The binder covers a patch of a bacterial SpoVG family protein where one face of a helix lies beside short strands and the turn that joins them. It is an antibody Fv with a heavy chain (HC) and a light chain (LC), each numbered sequentially. Residues without a chain label belong to the target. All structures and outcomes here are model predictions, untested by experiment.

Target sequence: MQDAPAPERVSLRVVAHDFAYVSVRLPGVSLSGIQAKRDGMGRVRLVFPVTTGRDGQEYPLMALQPGTLEAVTRAVTTAWAEASRPSQGVH

Starting design: VH: QVQLQQSGPELEKPGASVKISCKASGYTIADYFMNWVKQSHGKSLEWIGLIFSEIDKISYNQKFRGKATLTVDKSSSTAYMDLLSLTSEDSAVYFCARETFSDGSFDYWGSGTPVTVSS VL: DIELTQSPAIMSASPGEKVTMTCSASSSVSNIHWYQQKSGTSPKRWIYDTSNLASGVPGRFSGSGSGNSYSLTISSVEAEDDATYYCQQDGDNSATFGSGTKVEIK

This is the structural model for those sequences.
Amino acid sequence: MQDAPAPERVSLRVVAHDFAYVSVRLPGVSLSGIQAKRDGMGRVRLVFPVTTGRDGQEYPLMALQPGTLEAVTRAVTTAWAEASRPSQGVH
Amino acid sequence: QVQLQQSGPELEKPGASVKISCKASGYTIADYFMNWVKQSHGKSLEWIGLIFSEIDKISYNQKFRGKATLTVDKSSSTAYMDLLSLTSEDSAVYFCARETFSDGSFDYWGSGTPVTVSS
Amino acid sequence: DIELTQSPAIMSASPGEKVTMTCSASSSVSNIHWYQQKSGTSPKRWIYDTSNLASGVPGRFSGSGSGNSYSLTISSVEAEDDATYYCQQDGDNSATFGSGTKVEIK
């Protein structure tokens, strides 16, 4: 088994407890326009941006290979959990 | 290769406690959600709870709160589940299972630990 | 919480037959995963995100469905398919399994 390396950077703009916008820096590329949805367990599902073709069908603007998707989703999950910690309000 | 190796069968009396282990190899145990699942009499699978130690997350199915306690020892790469105040209803096979991030499915399952509680 | 009802609970099939089993959710869900469990063994991931076959799963298996209704189909069963198949969803704050469909190959 081989894991893809962690992304160089993950940036979150948290909109609600269950919704955020995500930007990701990978070697040689930065991705934006990604949405993240989170459940009460802290599980995250990424939603990638689409474009609508002339036929009315939606087409993804980007996709990640399975290993990279796993690594990025893990990084977003971890970063969101850290952003949700109470700052210095708990001993 | 990812493997989850569980401790062997347990035979206990009502009122006792048992600690089941799940040793992970081929990945870093702290980096993934680890789930625990109960299978009664070779039938339905019931989710007990999960632990993801990198984010300090532990969560239980309401049915198992007070019954099960989940921990992880990073240095030994081992997850544990303690079952308290055993009754005959706790007799089952218990599995640990790793959850993927990309889709939430359980991609690797432990070998299973049979627990028998006899009166 | 969401309940998953699998039908049928038990079925028999002869080699070469097409087999379809269903997983019905009490509320709409985004995805269903399927696991195969042979007697005396651990479950194995079989189909994930409704229609993707796990590694090593034969092409005779397929998954489909949306919303409240999902299915697993074996186009031409073989003796090695003798097992119990469980569906799963992991929606809001839980992971719910169906009751299982036991497939017995004659």

Could HC D103E/LC N31Y raise affinity for the target? Yes, it likely does. LC N31, in CDR-L1, only grazes the target's R45, whereas tyrosine rests against it, and aromatic rings generally pair well with arginine. In CDR-H3, HC E103 keeps the backbone hydrogen bond to R45 but brings its negative charge near E70. The tyrosine looks the likelier source of the gain, though neither substitution is tried alone. Both enter the working design.

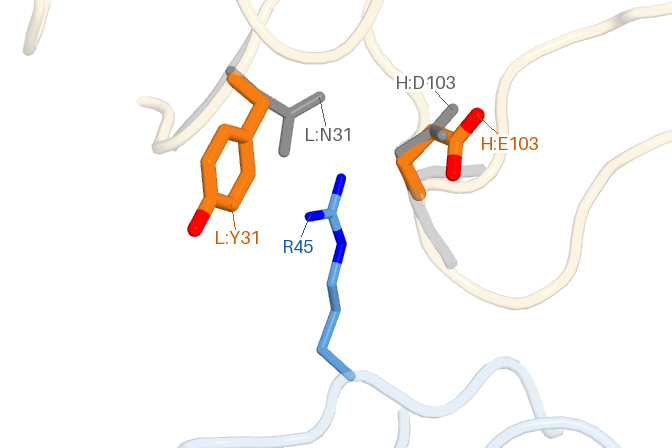
HC D103E/LC N31Y beside target R45, with old side chains in gray, new ones in orange and target residues in blue. Throughout, dashed lines are the polar contacts of just the one model drawn; the description keeps to bonds found in a majority of the models.

Would HC F101Y/LC D49K bind less well than the working design? Yes, it is predicted to bind far less well. Tyrosine at HC 101 lies against E70, T73, R74 and T77 on the helix, as phenylalanine does. Lysine at LC 49, in CDR-L2, gives up the salt bridge to R45 and may be repelled by the arginine. The salt bridge from HC D56 to R85 also disappears, and the blame cannot be divided between the substitutions.

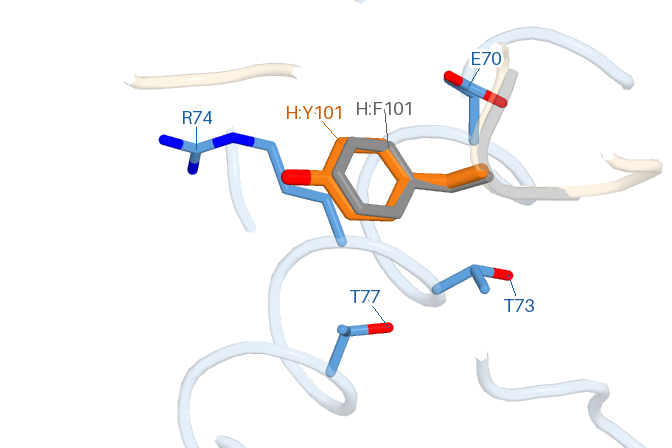
HC F101Y with target E70, T73, R74 and T77.

Is it true that HC L50Y/HC D56M would impair recognition? It is, and severely, according to the prediction. In the working design these CDR-H2 residues hold opposite ends of the site, HC L50 touching M41 and HC D56 pairing with R85. The variant cannot be placed reliably on the target, so its contacts are unknown. Crowding by tyrosine and loss of the acid are both plausible causes.

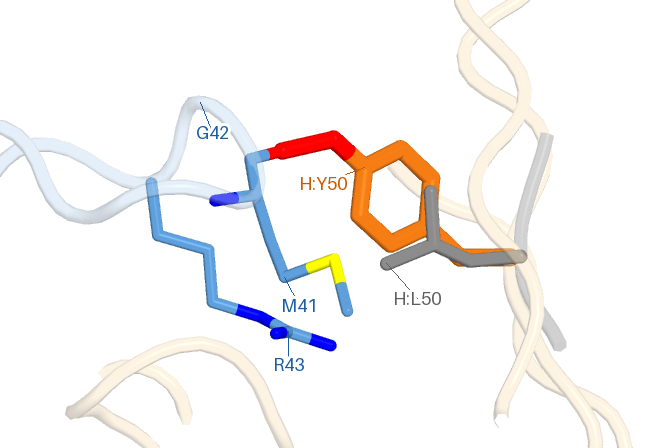
HC L50Y with target M41, G42 and R43.

Could HC T100Y/HC S102Y strengthen binding? No, it likely weakens it greatly. Within CDR-H3, HC T100 just brushes E70, while HC S102 touches L69 and hydrogen bonds to E70 through backbone and side chain. With the tyrosines, no trustworthy binding arrangement emerges. The rings may be too bulky for a loop lying so close to the helix.

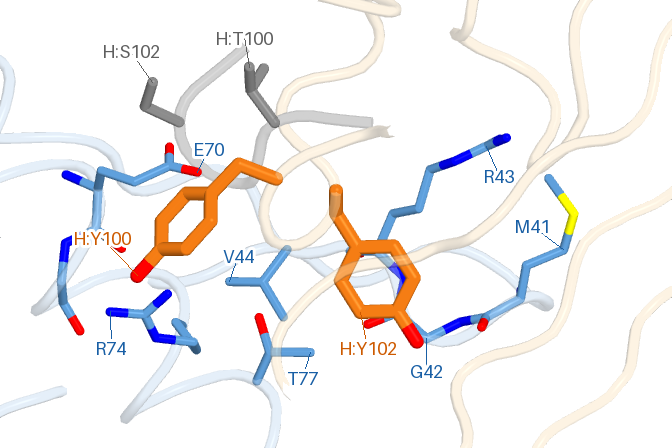
HC T100Y/HC S102Y laid onto the earlier design's pose, with target residues including M41, R43, E70 and R74.

Would HC K57N hold the target less firmly? Yes, weaker binding is expected. This CDR-H2 lysine lies along M41 and hydrogen bonds to the backbone of G40. Asparagine bonds to the backbone of M41 instead but no longer lies against that residue. Probably it is too short to cover the greasy methionine, and the new bond does not compensate.

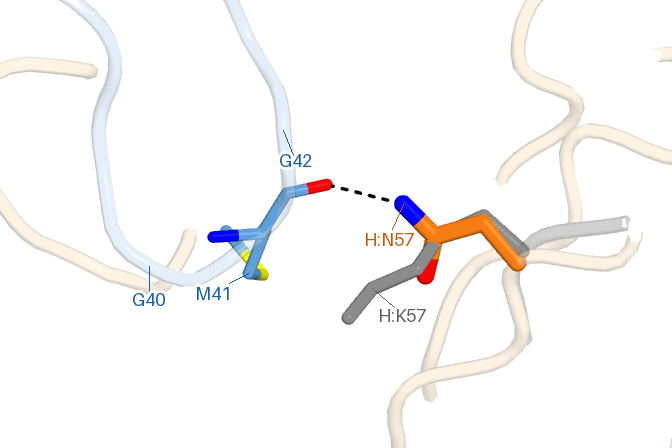
HC K57N with target G40, M41 and G42.

Is recognition impaired by HC L50F/LC N93D? Yes, the modelled loss is large. Phenylalanine keeps the M41 contact and reaches R43, but aspartate at LC 93, in CDR-L3, loses asparagine's hydrogen bond to the G40 backbone. Unlike an amide, a charged carboxylate cannot donate a hydrogen to a backbone carbonyl, which may matter here. CDR-H2 also loses contacts with G40, T78 and R85, so the larger ring could be displacing that loop.

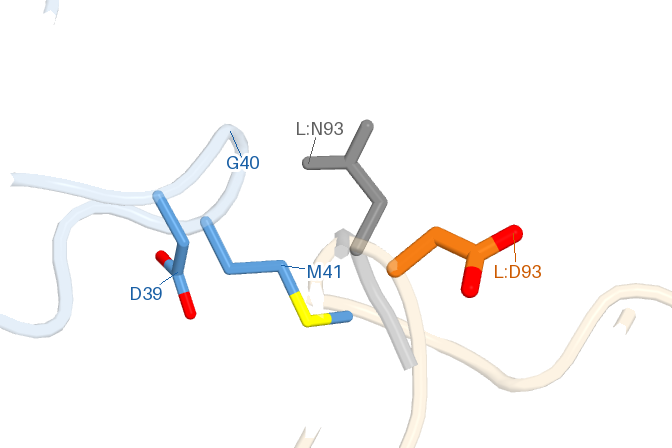
LC N93D with target D39, G40 and M41.

Could HC K57Q/HC D107A boost affinity? Yes, it likely boosts it. Glutamine gives up lysine's bond to G40 yet stays against M41, which the shorter asparagine fails to do. HC 107, in CDR-H3, has no lasting target contact as either aspartate or alanine. The contacts do not explain the gain, and neither substitution can take the credit alone. Both are carried forward.

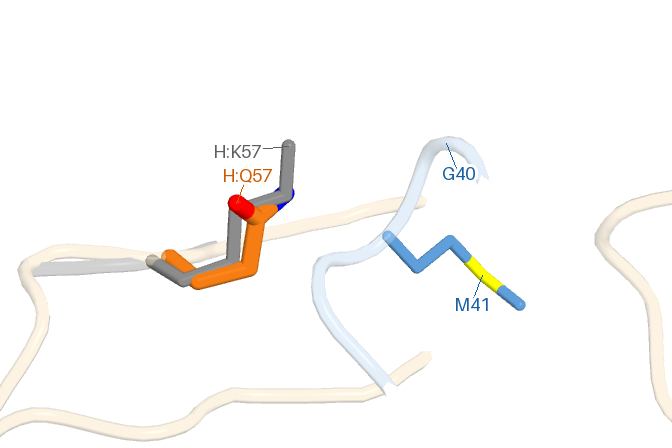
HC K57Q with target G40 and M41.

Would HC E54H/HC F101Q bind less well than the working design? Yes, much less well in the model. Histidine in CDR-H2 keeps the T78 contact and adds a hydrogen bond to E82, while glutamine keeps phenylalanine's neighbors and bonds to T77. However, HC I55 leaves T78, HC D56 loses R85, and LC D90 loses its backbone bond to R43. The new polar bonds seem not to repay these losses or the removal of a ring from the helix.

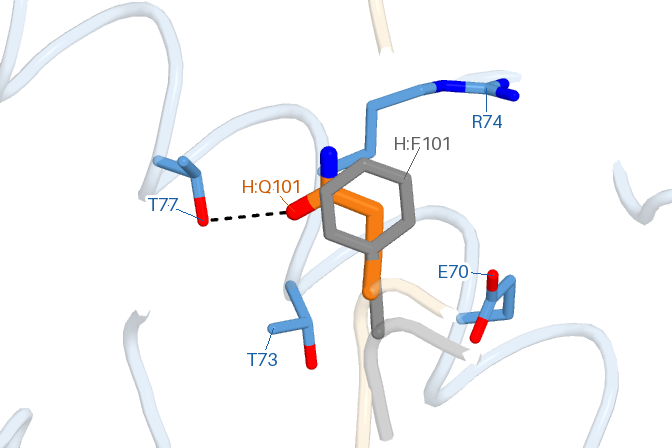
HC F101Q with target E70, T73, R74 and T77.

Is it true that HC S59M/LC N93M would harm recognition? True, the predicted harm is considerable. Methionine at HC 59, in CDR-H2, touches M41 as serine does. At LC 93 it leans on G40 but cannot replace the hydrogen bond. HC Q57 slips off M41, and backbone bonds from HC E103 to R45 and LC S94 to R43 vanish, suggesting that the added bulk unsettles the fit around the turn.

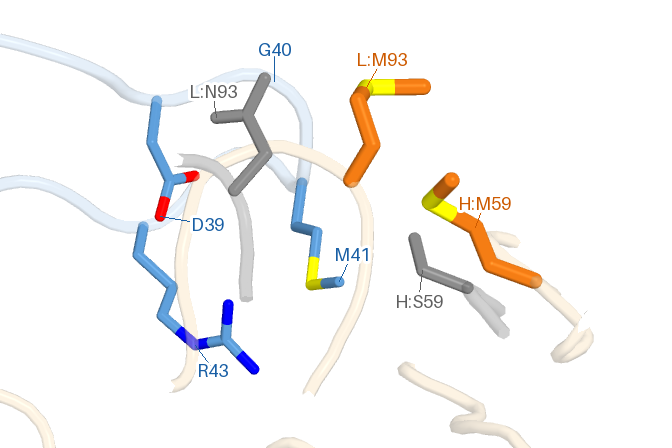
HC S59M/LC N93M with target D39, G40, M41 and R43.

Could LC Y31W/LC N93L tighten binding? No, it likely loosens it substantially. Tryptophan rests on R45 as tyrosine does, but leucine loses the G40 bond and only skims M41. The backbone bonds from LC D90 and LC S94 to R43 go too. This fits a role for the asparagine in positioning CDR-L3, although tryptophan may contribute to the loss.

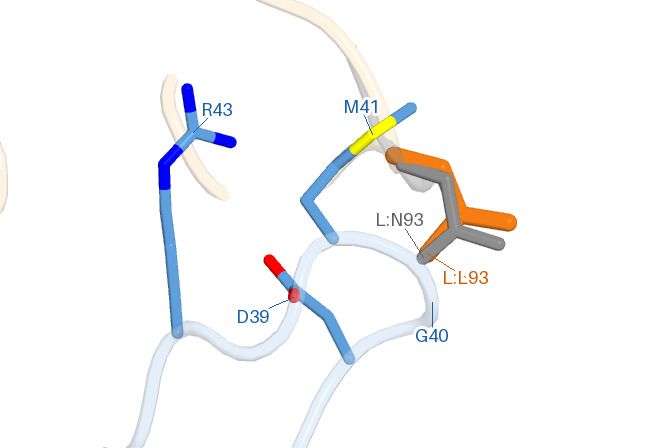
LC N93L with target D39, G40, M41 and R43.

Would HC G104H bind less well? No, it is predicted to bind better. This CDR-H3 glycine makes no stable contact, whereas histidine settles against R43 and V44 and hydrogen bonds to the V44 backbone. LC D90 also gains a salt bridge to R45. A ring with polar nitrogens appears to fill unused space while pairing with the strand's backbone. The substitution joins the working design.

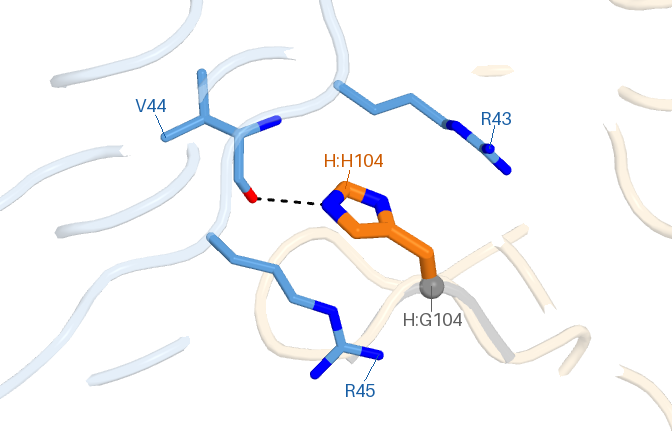
HC G104H with target R43, V44 and R45.

Does LC S94V impair recognition? No, modelled recognition stays about steady. The backbone bond from this CDR-L3 position to R43 is lost, and valine only grazes M41. Meanwhile LC D90 switches its salt bridge from R45 to R43, which may offset the loss. The working design keeps serine.

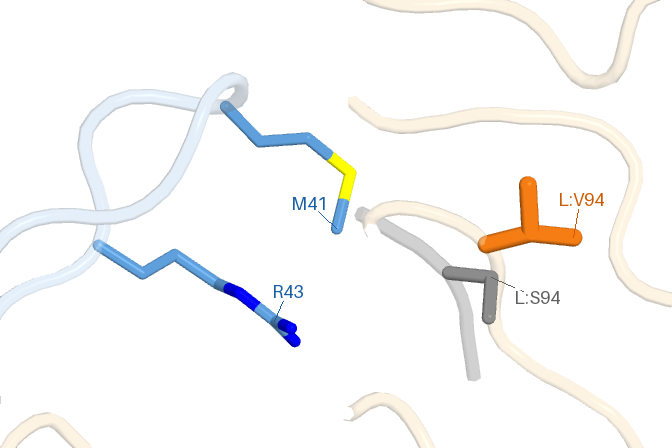
LC S94V with target M41 and R43.

Could HC Y32D/HC E99K improve affinity? No, it likely lowers it sharply. HC Y32, in CDR-H1, lies against R74, and HC E99, in CDR-H3, forms a salt bridge with R43. The variant has no dependable placement on the target. Lysine facing an arginine is a natural suspect, but losing the ring beside R74 could matter too.

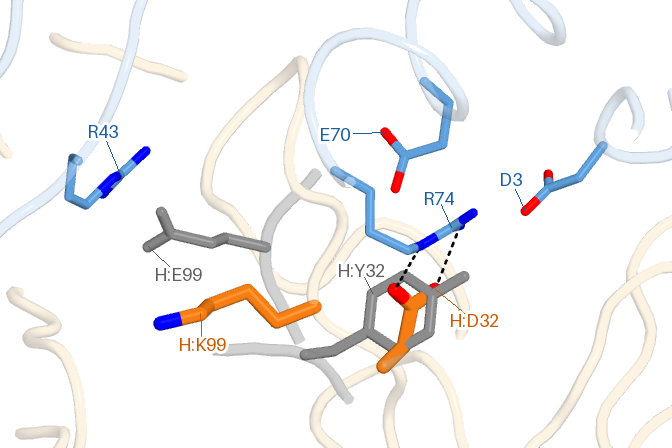
HC Y32D/HC E99K with target D3, R43, E70 and R74.

Would HC T100Q/HC S102R grip the target less well? Yes, its predicted binding is weaker. Glutamine, like threonine, hardly meets E70. Arginine keeps the L69 contact and the backbone bond, reaches P66, and replaces serine's side-chain bond to E70 with a salt bridge. These contacts do not account for the decline, though immobilizing a long, charged side chain may cost more than it returns.

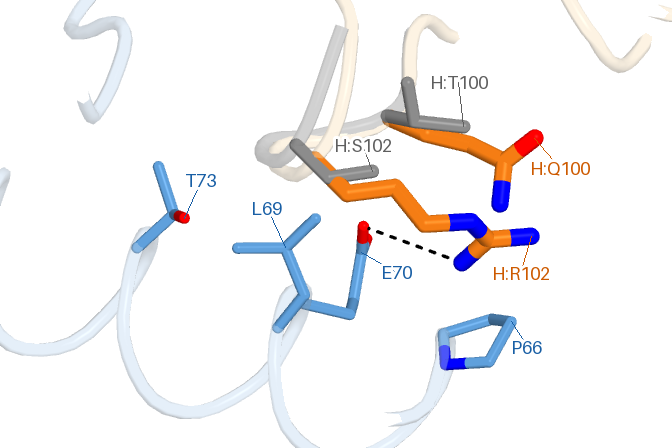
HC T100Q/HC S102R with target P66, L69, E70 and T73.

Is it true that HC F101H would impair recognition? Not true; it is expected to stay roughly level. Histidine preserves the backbone bond to E70 and lies against E70, T73 and R74, losing only T77. A smaller, more polar ring seems to cover enough of the helix. With nothing gained, phenylalanine stays.

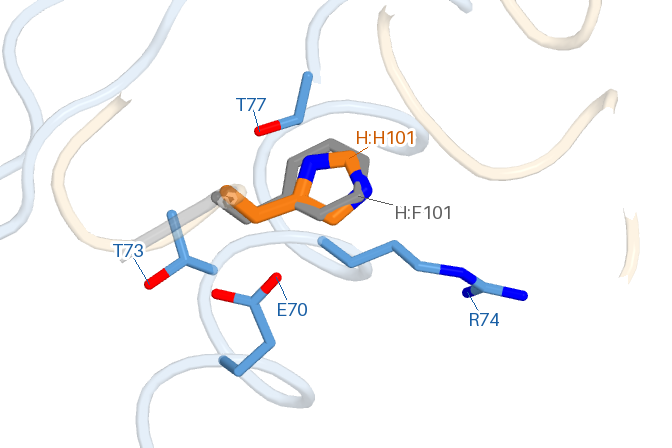
HC F101H with target E70, T73, R74 and T77.

Could HC Q57Y/LC N93I enhance binding? No, it likely reduces it greatly. Tyrosine keeps the M41 contact and bonds to its backbone, but isoleucine forfeits the G40 hydrogen bond. CDR-L3 makes new contacts with D39, G40 and R43, while HC L50 loses M41, HC D56 loses R85 and LC S94 loses R43. The fit appears to shift, and either substitution could be responsible.

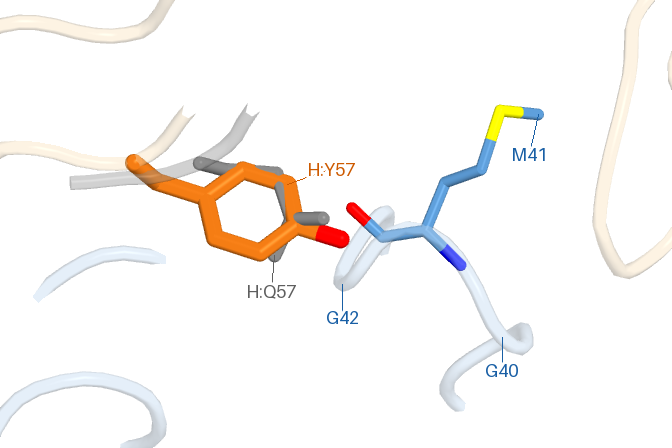
HC Q57Y with target G40, M41 and G42.

Would LC G91F bind less well than the working design? No, about as well by prediction. This CDR-L3 glycine scarcely reaches R43, and phenylalanine finds no consistent partner on the target. The ring presumably points away from the interface, where its bulk adds nothing. Glycine is retained.

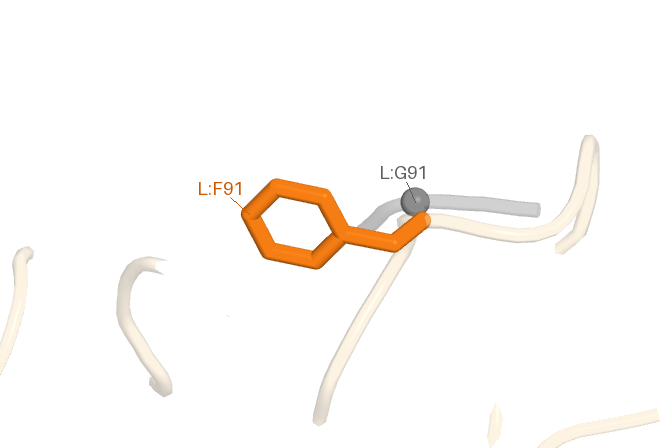
LC G91F, with no target residue close enough to be drawn.

Is recognition impaired by LC Y31L/LC D90V? No, computed recognition is little changed. Leucine makes much less contact with R45 than tyrosine does. Valine gives up the R45 salt bridge, leans on R43 and moves its backbone bond from R43 to R45. LC D49 and HC E103 also let go of R45, but HC H104 now touches it and HC N35 bonds to R43. The arginines seem able to trade partners. The variant is not adopted.

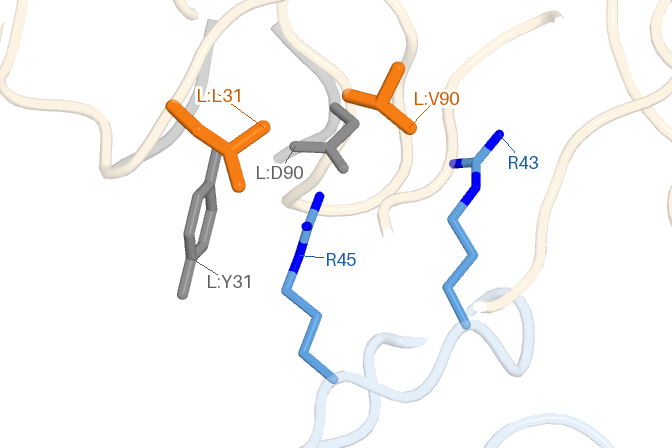
LC Y31L/LC D90V with target R43 and R45.

The best design overall carries HC K57Q/HC D103E/HC G104H/HC D107A/LC N31Y. It is predicted to bind far better than the starting design, with a confidently modelled interface.

Final design: VH: QVQLQQSGPELEKPGASVKISCKASGYTIADYFMNWVKQSHGKSLEWIGLIFSEIDQISYNQKFRGKATLTVDKSSSTAYMDLLSLTSEDSAVYFCARETFSEHSFAYWGSGTPVTVSS VL: DIELTQSPAIMSASPGEKVTMTCSASSSVSYIHWYQQKSGTSPKRWIYDTSNLASGVPGRFSGSGSGNSYSLTISSVEAEDDATYYCQQDGDNSATFGSGTKVEIK

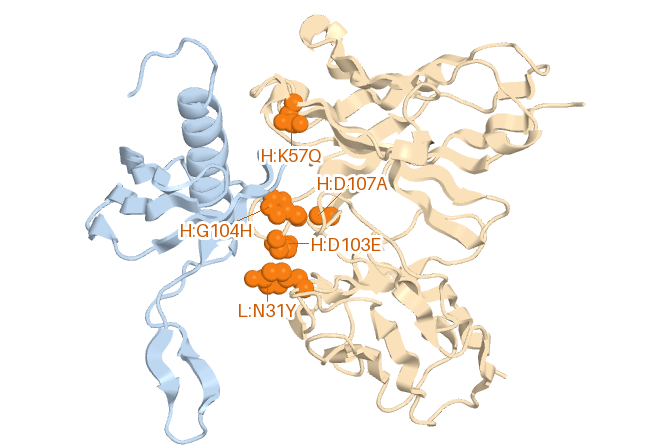
The final complex, with the target in pale blue, the binder in pale orange and side chains that differ from the start as orange spheres.

What does this target want from a binder? Along the strand from R43 to R45, the predictions favor rings and acids. Histidine at HC 104 is the only gain traced to a single substitution. Tyrosine at LC 31 and the acids HC E99, LC D49 and LC D90 also engage these arginines, although some R45 contacts are exchangeable.

At the turn, the predictions favor surrounding M41 with HC W47, HC L50, HC S59 and a side chain long enough to reach it at HC 57, such as glutamine. Asparagine at LC 93 bonds to G40, and every variant replacing it fares much worse, though each includes a second substitution.

On the helix, the favored design has phenylalanine at HC 101, where histidine serves about equally, a small serine at HC 102 beside E70, and HC Y32 against R74. Farther along, HC I55 covers T78 and A81, and the acid HC D56 pairs with R85.

The predictions argue against lysines facing the target's arginines, and against enlarging HC 50, HC 100 or HC 102, though these lessons come from paired substitutions. They favor filling open space beside the strand while preserving the existing fit, since a new hydrogen bond or salt bridge does not by itself ensure better predicted binding.